Antibody recognition of an acidic patch on a YcgL domain protein

A glutamate in a surface loop, offering both a charged side chain and backbone hydrogen bonds, lies at the centre of this site on PputGB1_4120, a YcgL domain-containing protein from Pseudomonas putida.

Target sequence: MKRICSIYKSPRKNEMYLYVLKADGLERVPEGLLPFFGTPMHAFDLVLSPERKLAREDITKVLENLDNQGYHLQMPPAEDEYIEHLPEELLRRNDPV

Starting antibody Fv: VH: QVQLQESGPGLVKPSETLSLTCTVSGFSVNLYRLHWVRQAPGKGLEWLGVIRADGNTDYNTPFTSRLTISVDTSKNQFSLKLSSVTAADTAVYYCARSTNRALKHWGQGTLVTVSS VL: EIVLTQSPDFQSVTPKEKVTITCRASQSVRTSLHWYQQKPDQSPKLLIKHASTLVSGIPSRFSGSGSGTDFTLTINSLEAEDAATYYCQQSYSDLWTFGQGTKLEIK

Backbone model:
Amino acid sequence: MKRICSIYKSPRKNEMYLYVLKADGLERVPEGLLPFFGTPMHAFDLVLSPERKLAREDITKVLENLDNQGYHLQMPPAEDEYIEHLPEELLRRNDPV
Amino acid sequence: QVQLQESGPGLVKPSETLSLTCTVSGFSVNLYRLHWVRQAPGKGLEWLGVIRADGNTDYNTPFTSRLTISVDTSKNQFSLKLSSVTAADTAVYYCARSTNRALKHWGQGTLVTVSS
Amino acid sequence: EIVLTQSPDFQSVTPKEKVTITCRASQSVRTSLHWYQQKPDQSPKLLIKHASTLVSGIPSRFSGSGSGTDFTLTINSLEAEDAATYYCQQSYSDLWTFGQGTKLEIK
């Protein structure tokens, strides 16, 4: 099952990303999350499927969160070098939209 | 401080097109589901339709041939056009934004009268 | 189309009493049912979302219950300001619908 997802970057936290279904936008994101995340900055859209590989996220968990709650929050990595790589690795490993 | 405000002509002639605009603040129109709801005088609430964040629409069955909901992201507005109106379309029209599929944010409503 | 039928259509009530309003759906809407209050010449106001969740800022005398096809809005100690029309609404299907409304008046 494929889904069109919109991915937003946090202006408050480097390498924090919010995945939503494009059809829903932010509608299903909890009201309390947006002050923490900041005003979402659109990064890109992706077609997600069970076969897609993501750099730092389990595609199965992402799809479950999108189906069950309508969003998935990707936290920054622990304090290590992976922080610099996340946006580019995500783009290189995902199918084009 | 999410706000929505309806605007448009209060009087429309039969057979013409009713056209309303909802101007919003505190959020971007392309990031949420956006609804139109109406209420004929002395009657209940009637859901007209929604435009989703992807630009696709769902319209209530009686309106599928007459209703168009669209967005203008440059003005942060969304609109309703209802063609071929009759006196039965006289109502207060509300724009609204849903949050998790509940209509939490409403405009103040604008009365549109369909009369010769 | 999912039809929502409210009961009663109209009720005259005494302050401080408990009031119940019911909403019956023509098919299951699970918990995707919401309650609104509308006072004359005002926009509807969301009271209860997802059957039982009280919206922030709404007095705790309001509560909701139910799932599937049968839902209830309860006002545990009616205040004079609660005189209004109440609507249920489902968002389970792609085509959203409202109940016909229940008007409460104060005796």

Binder residues carry H: for the heavy chain or L: for the light, and target residues have no prefix. Numbering is sequential along each chain and follows no antibody scheme. All structures and binding effects are computed and would need experiments to confirm them.

Initially, E27 forms a salt bridge with H:R33 and hydrogen bonds with H:S98, H:N100 and H:R101 of CDR-H3. The neighbouring acids D24 and E31 pair with H:R33 and H:K104, respectively. CDR-H1 covers Y8 and L26, while CDR-H2 meets the helical K22 and A23. Each design is built on and compared with the working design, the best so far.

1. With H:L31→V, H:T99→F and H:R101→M, the design is about level with the start by the score, and is not kept. The shorter valine holds L26 but loses Y8, and phenylalanine rests against E31 as threonine does. Methionine preserves the backbone hydrogen bond to E27, which needs no arginine side chain.

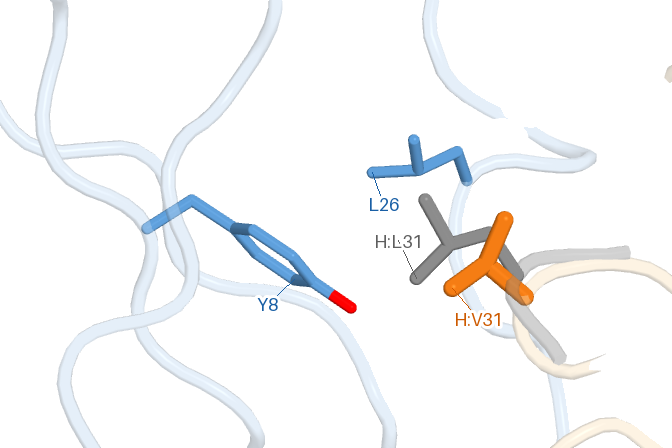
H:L31→V beside Y8 and L26, with the old side chain gray, the new one orange and target residues blue. Dashes in these pictures mark polar contacts in a single prediction; only those that persist from model to model count as bonds in the text.

2. The pair H:D54→L and H:N100→Q underperforms in silico. In the working design, aspartate lies against K22 and A23, and asparagine bonds backbone to backbone with E27. The variant has no reliable pose, so contacts cannot explain the decline.

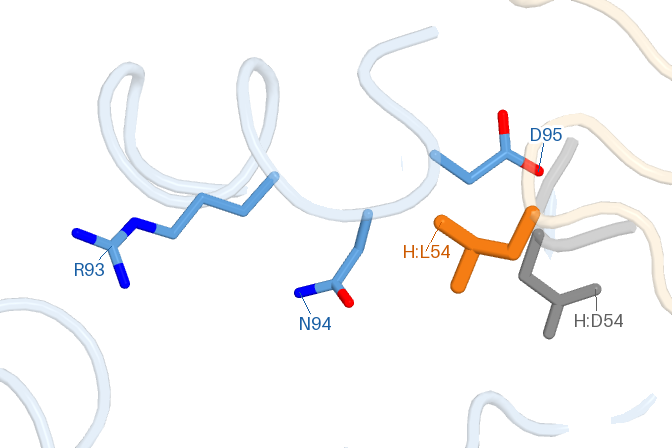
H:D54→L with R93, N94 and D95, the old binder overlaid on the new pose.

3. Combining H:L31→Y, H:D54→W and H:T99→R makes binding less likely, by the model. Larger side chains replace those touching Y8, L26, K22, A23 and E31. Crowding is plausible, but the placement is too uncertain to show it.

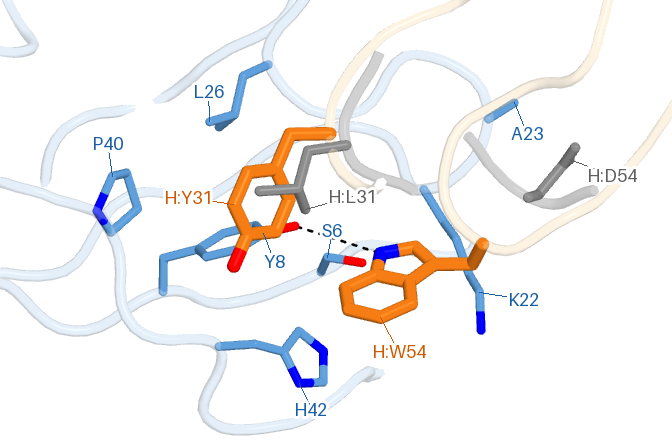
H:L31→Y and H:D54→W with Y8, K22, A23 and L26.

4. The design carrying H:Y32→M, H:A53→K and H:R101→N is inferior by the score. It removes the ring lying on L26 and E27 and alters residues whose backbones bond to A23 and E27. No dependable complex emerges, and no single substitution can be blamed.

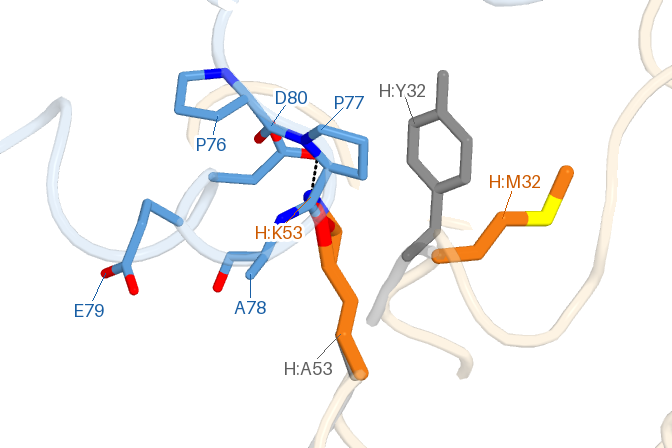
H:A53→K and H:Y32→M with P76 through D80, the old binder overlaid on the new pose.

5. Together, H:R33→H, H:D54→Y and H:H105→K underperform in silico. Mostly neutral histidine replaces the arginine bridging D24 and E27, tyrosine replaces the aspartate beside K22, and lysine enters a position that only grazes E31. Their new contacts cannot be assigned with confidence.

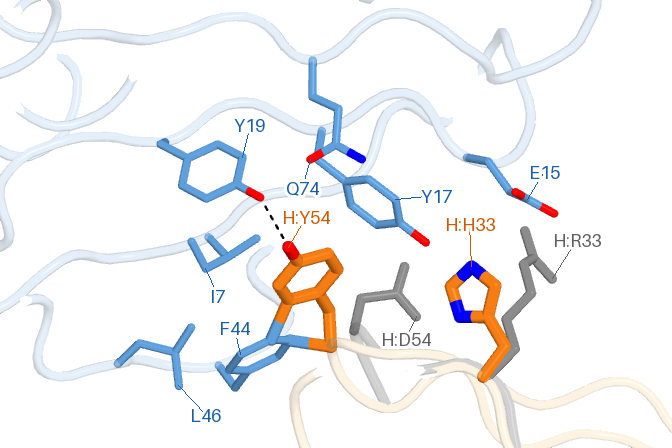
H:D54→Y and H:R33→H with Y17, Y19 and F44, the old binder overlaid on the new pose.

6. With H:Y32→I and H:D54→Q, the antibody is less likely to bind, by the model. The original residues touch L26 and E27, and K22 and A23, respectively. An uncertain pose leaves open which change matters.

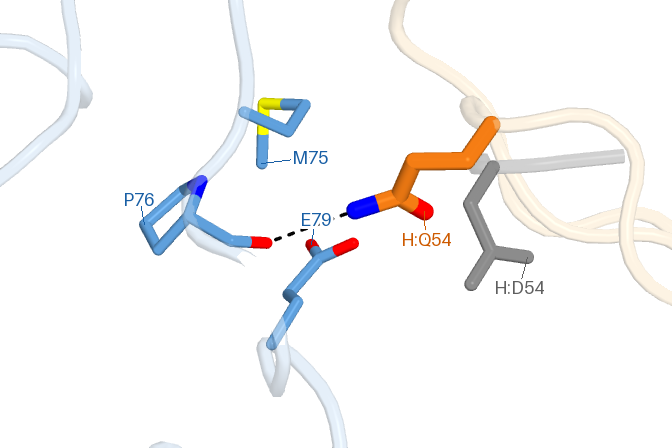
H:D54→Q with M75, P76 and E79, the old binder overlaid on the new pose.

7. Introducing H:R33→F and H:D58→N leaves performance in silico about unchanged. Phenylalanine trades the salt bridges to D24 and E27 for packing, while H:N58 makes no lasting contact. New interactions, including H:N100 against R28 and a hydrogen bond from L:T31 to the V97 backbone, may offset the losses.

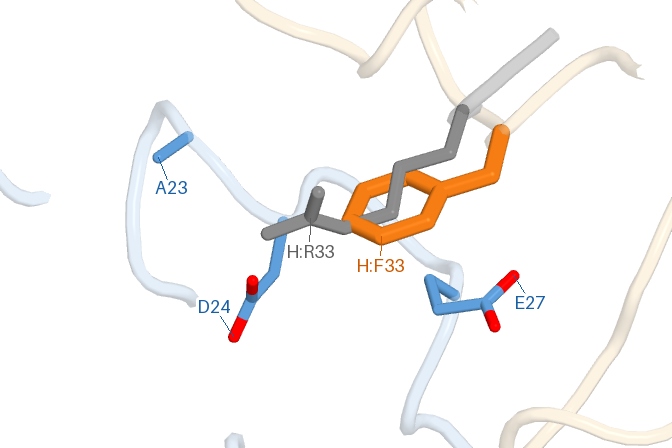
H:R33→F beside A23, D24 and E27.

8. The combination of H:L31→M and H:N100→K is inferior by the score, so the start remains the working design. Both original residues bond to the target backbone, at L26 and E27. The substitutions might disturb that pairing, but there is no trustworthy pose to inspect.

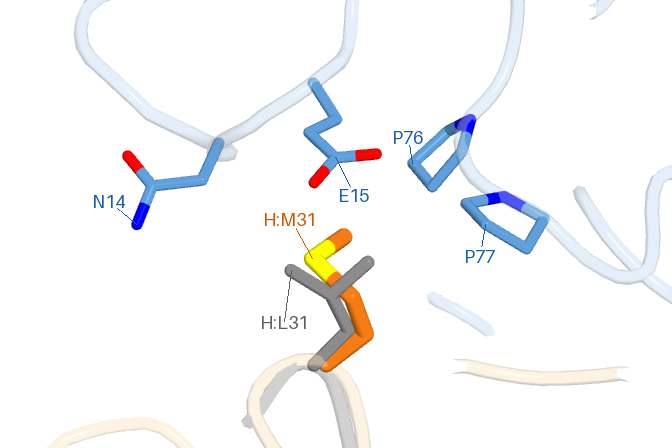
H:L31→M with N14, E15, P76 and P77, the old binder overlaid on the new pose.

9. With H:T99→K and H:R101→Y, the antibody is far more likely to bind, by the model, and becomes the working design. Lysine keeps threonine's contact with E31 and adds a hydrogen bond to the V29 backbone. Where arginine offers only a backbone bond to E27, tyrosine also hydrogen-bonds to D24 and lies across D24, E27 and R28. A broad ring with a polar tip seems to suit this charged surface, although the gain here belongs to the pair.

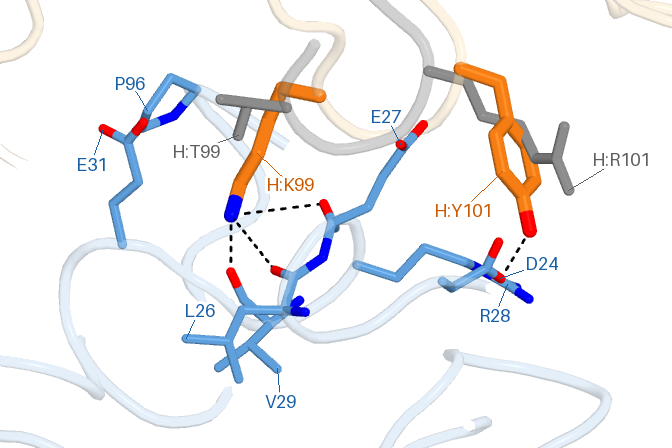
H:T99→K and H:R101→Y with D24, E27, R28, V29 and E31.

10. On its own, H:Y32→R underperforms in silico. Arginine keeps L26 but loses the packing against E27, and both the salt bridge from H:R33 to E27 and the bond from H:K99 to V29 disappear. Despite new contacts elsewhere with P40 and N94, added positive charge appears a poor exchange for the ring.

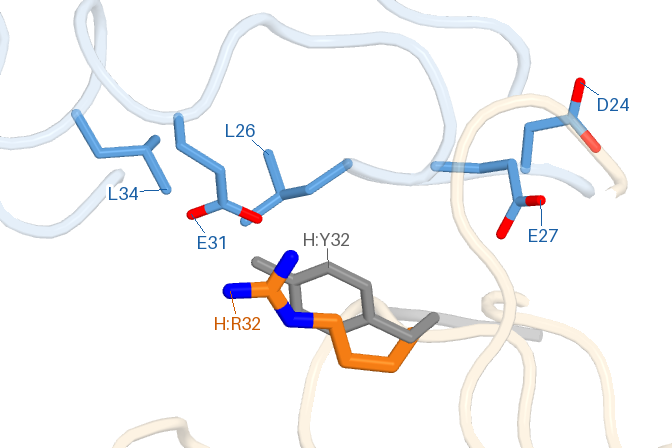
H:Y32→R with L26, E27 and E31.

11. A design with H:R33→G and H:N100→D is about as likely to bind, by the model, and is not adopted. Glycine gives up the salt bridges and scarcely reaches E27, while aspartate retains the backbone pairing with E27. The contacts do not explain why losing arginine costs so little.

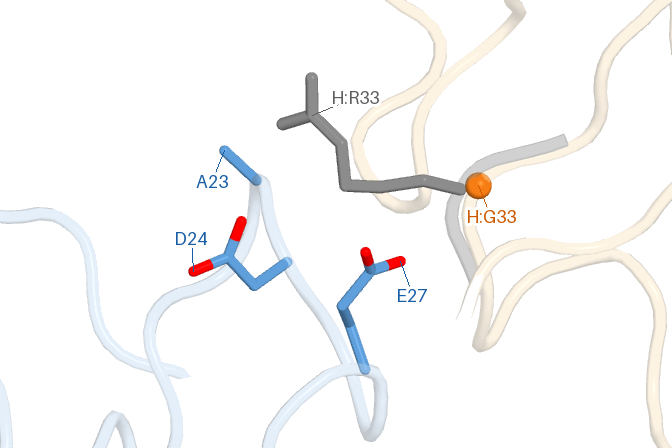
H:R33→G beside A23, D24 and E27.

12. The set H:R52→K, H:D58→N and L:S32→N outperforms the working design in silico and is carried forward. Lysine touches A23 as arginine does, and neither of the other positions contacts the target steadily, before or after. H:N100 gains a backbone hydrogen bond to E27, while H:R33 loses its salt bridge to E27 and its packing against D24. These mixed shifts do not reveal the source of the gain.

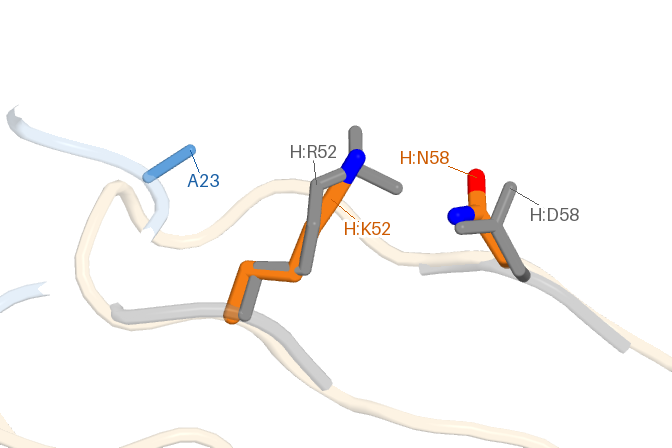
H:R52→K and H:D58→N with A23.

13. Pairing H:R33→F with H:N100→D is far inferior by the score. Phenylalanine touches D24 and E27 but cannot form the D24 salt bridge, and aspartate keeps the backbone bonds to E27. H:Y101 loses its packing against D24, and H:D54 its backbone bond to K22. Removing a positive charge and adding a negative one may be costly beside these acids, but design 11 tolerates the same shift, so context probably matters.

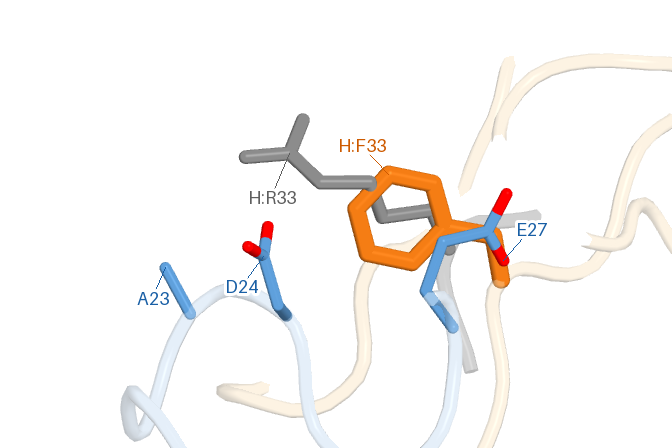
H:R33→F with A23, D24 and E27.

14. With H:R33→L and the reversion H:K52→R, the design slightly underperforms in silico. Leucine replaces the D24 salt bridge with packing, arginine keeps the A23 contact, and H:K104 gains a salt bridge to E31. As in designs 7 and 11, losing H:R33 costs little with H:R52 present, which hints at compensation without establishing it.

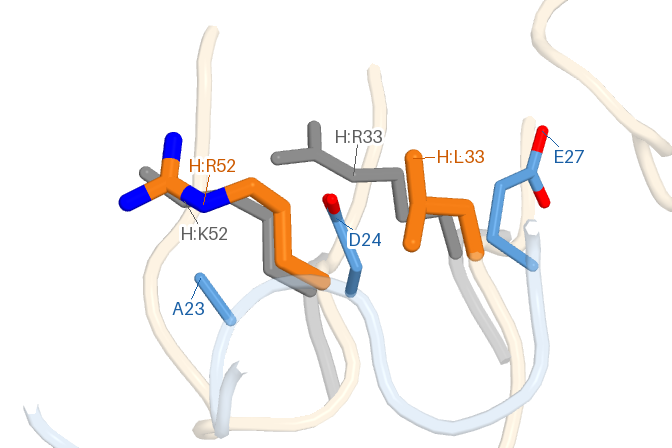
H:R33→L and H:K52→R beside A23, D24 and E27.

15. The single substitution H:R33→N makes binding less likely, by the model. Asparagine hydrogen-bonds to D24 but lacks arginine's salt bridge and its packing against E27. H:K52 now pairs with D24, while H:D54 loses its backbone bond to K22. In this background, arginine's reach and charge appear useful.

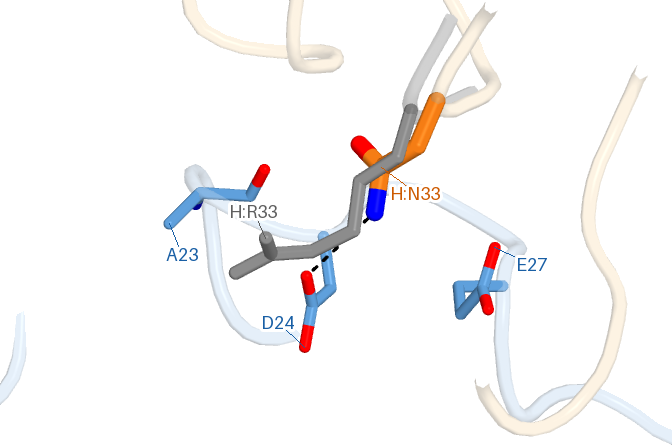
H:R33→N beside A23, D24 and E27.

16. The design with H:R33→S, H:K99→L and H:Y101→R underperforms in silico by a wide margin. Serine hydrogen-bonds to E27 but leaves D24, and leucine touches E31 but has no side-chain donor for V29. Arginine keeps only the backbone bond to E27. Any of these losses could contribute.

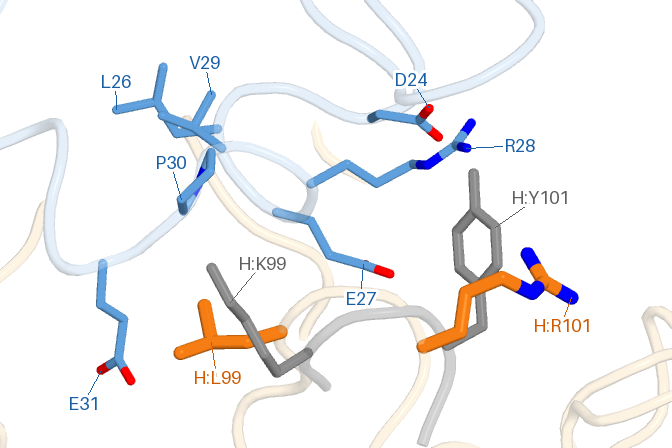
H:K99→L and H:Y101→R with D24, E27, R28, V29 and E31.

17. Alone, H:Y101→N is far inferior by the score. The backbone bond to E27 survives, but the hydrogen bond to D24 and the packing across D24, E27 and R28 vanish, and H:R33 switches its salt bridge from D24 to E27. This isolates the tyrosine's importance and suggests that a small polar group cannot match its reach and surface.

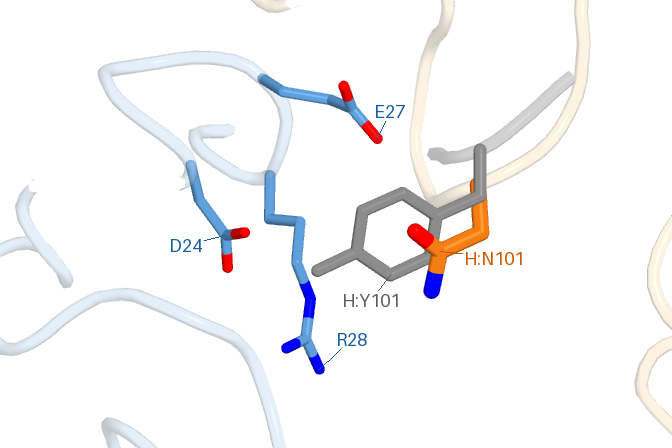
H:Y101→N beside D24, E27 and R28.

18. The framework substitution L:K49→W is slightly superior by the score and is retained. Lysine only brushes D95 and P96, and tryptophan has no persistent target contact, so the interface offers no clear reason for the small gain.

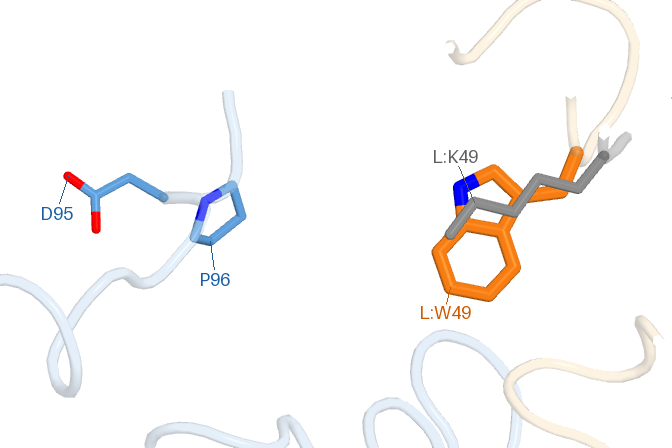
L:K49→W with D95 and P96.

Design 18 is the best overall, carrying H:R52→K, H:D58→N, H:T99→K, H:R101→Y, L:S32→N and L:K49→W. By the model, it is far more likely to bind than the start, and its interface is predicted with confidence.

Final sequence: VH: QVQLQESGPGLVKPSETLSLTCTVSGFSVNLYRLHWVRQAPGKGLEWLGVIKADGNTNYNTPFTSRLTISVDTSKNQFSLKLSSVTAADTAVYYCARSKNYALKHWGQGTLVTVSS VL: EIVLTQSPDFQSVTPKEKVTITCRASQSVRTNLHWYQQKPDQSPKLLIWHASTLVSGIPSRFSGSGSGTDFTLTINSLEAEDAATYYCQQSYSDLWTFGQGTKLEIK

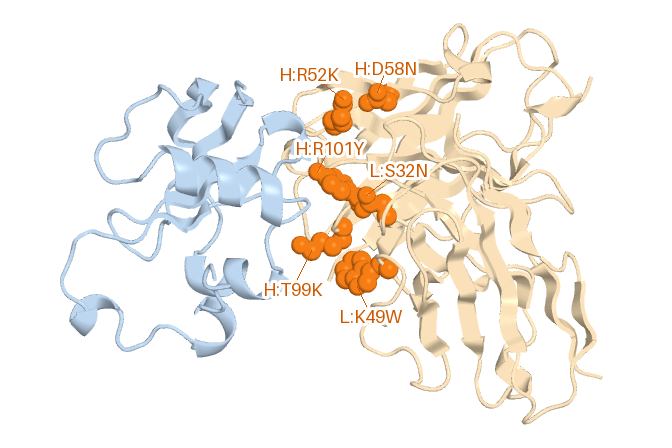
The final complex, with the target pale blue, the binder pale orange and side chains that differ from the start as orange spheres.

The predictions favor a heavy chain that follows the target from K22 to E31, pairing backbone to backbone through H:L31, H:A53, H:D54 and H:N100. The clearest side-chain preference is H:Y101, whose ring spans D24, E27 and R28 while its hydroxyl can bond to D24. Single substitutions also support the aromatic H:Y32 against L26 and, with H:K52 present, the long, positive H:R33 at D24. H:K99 reaches the V29 backbone, H:L31 covers Y8 and L26, H:S98 bonds to E27 and H:K104 pairs with E31, although none is tested alone.

The predictions disfavor shrinking H:Y101 to asparagine or exchanging H:Y32 for arginine. They also suggest caution over larger residues at H:D54, since every combination containing one loses its reliable pose. Although the site is acidic, well-placed packing and hydrogen bonds appear to count for more than added positive charge.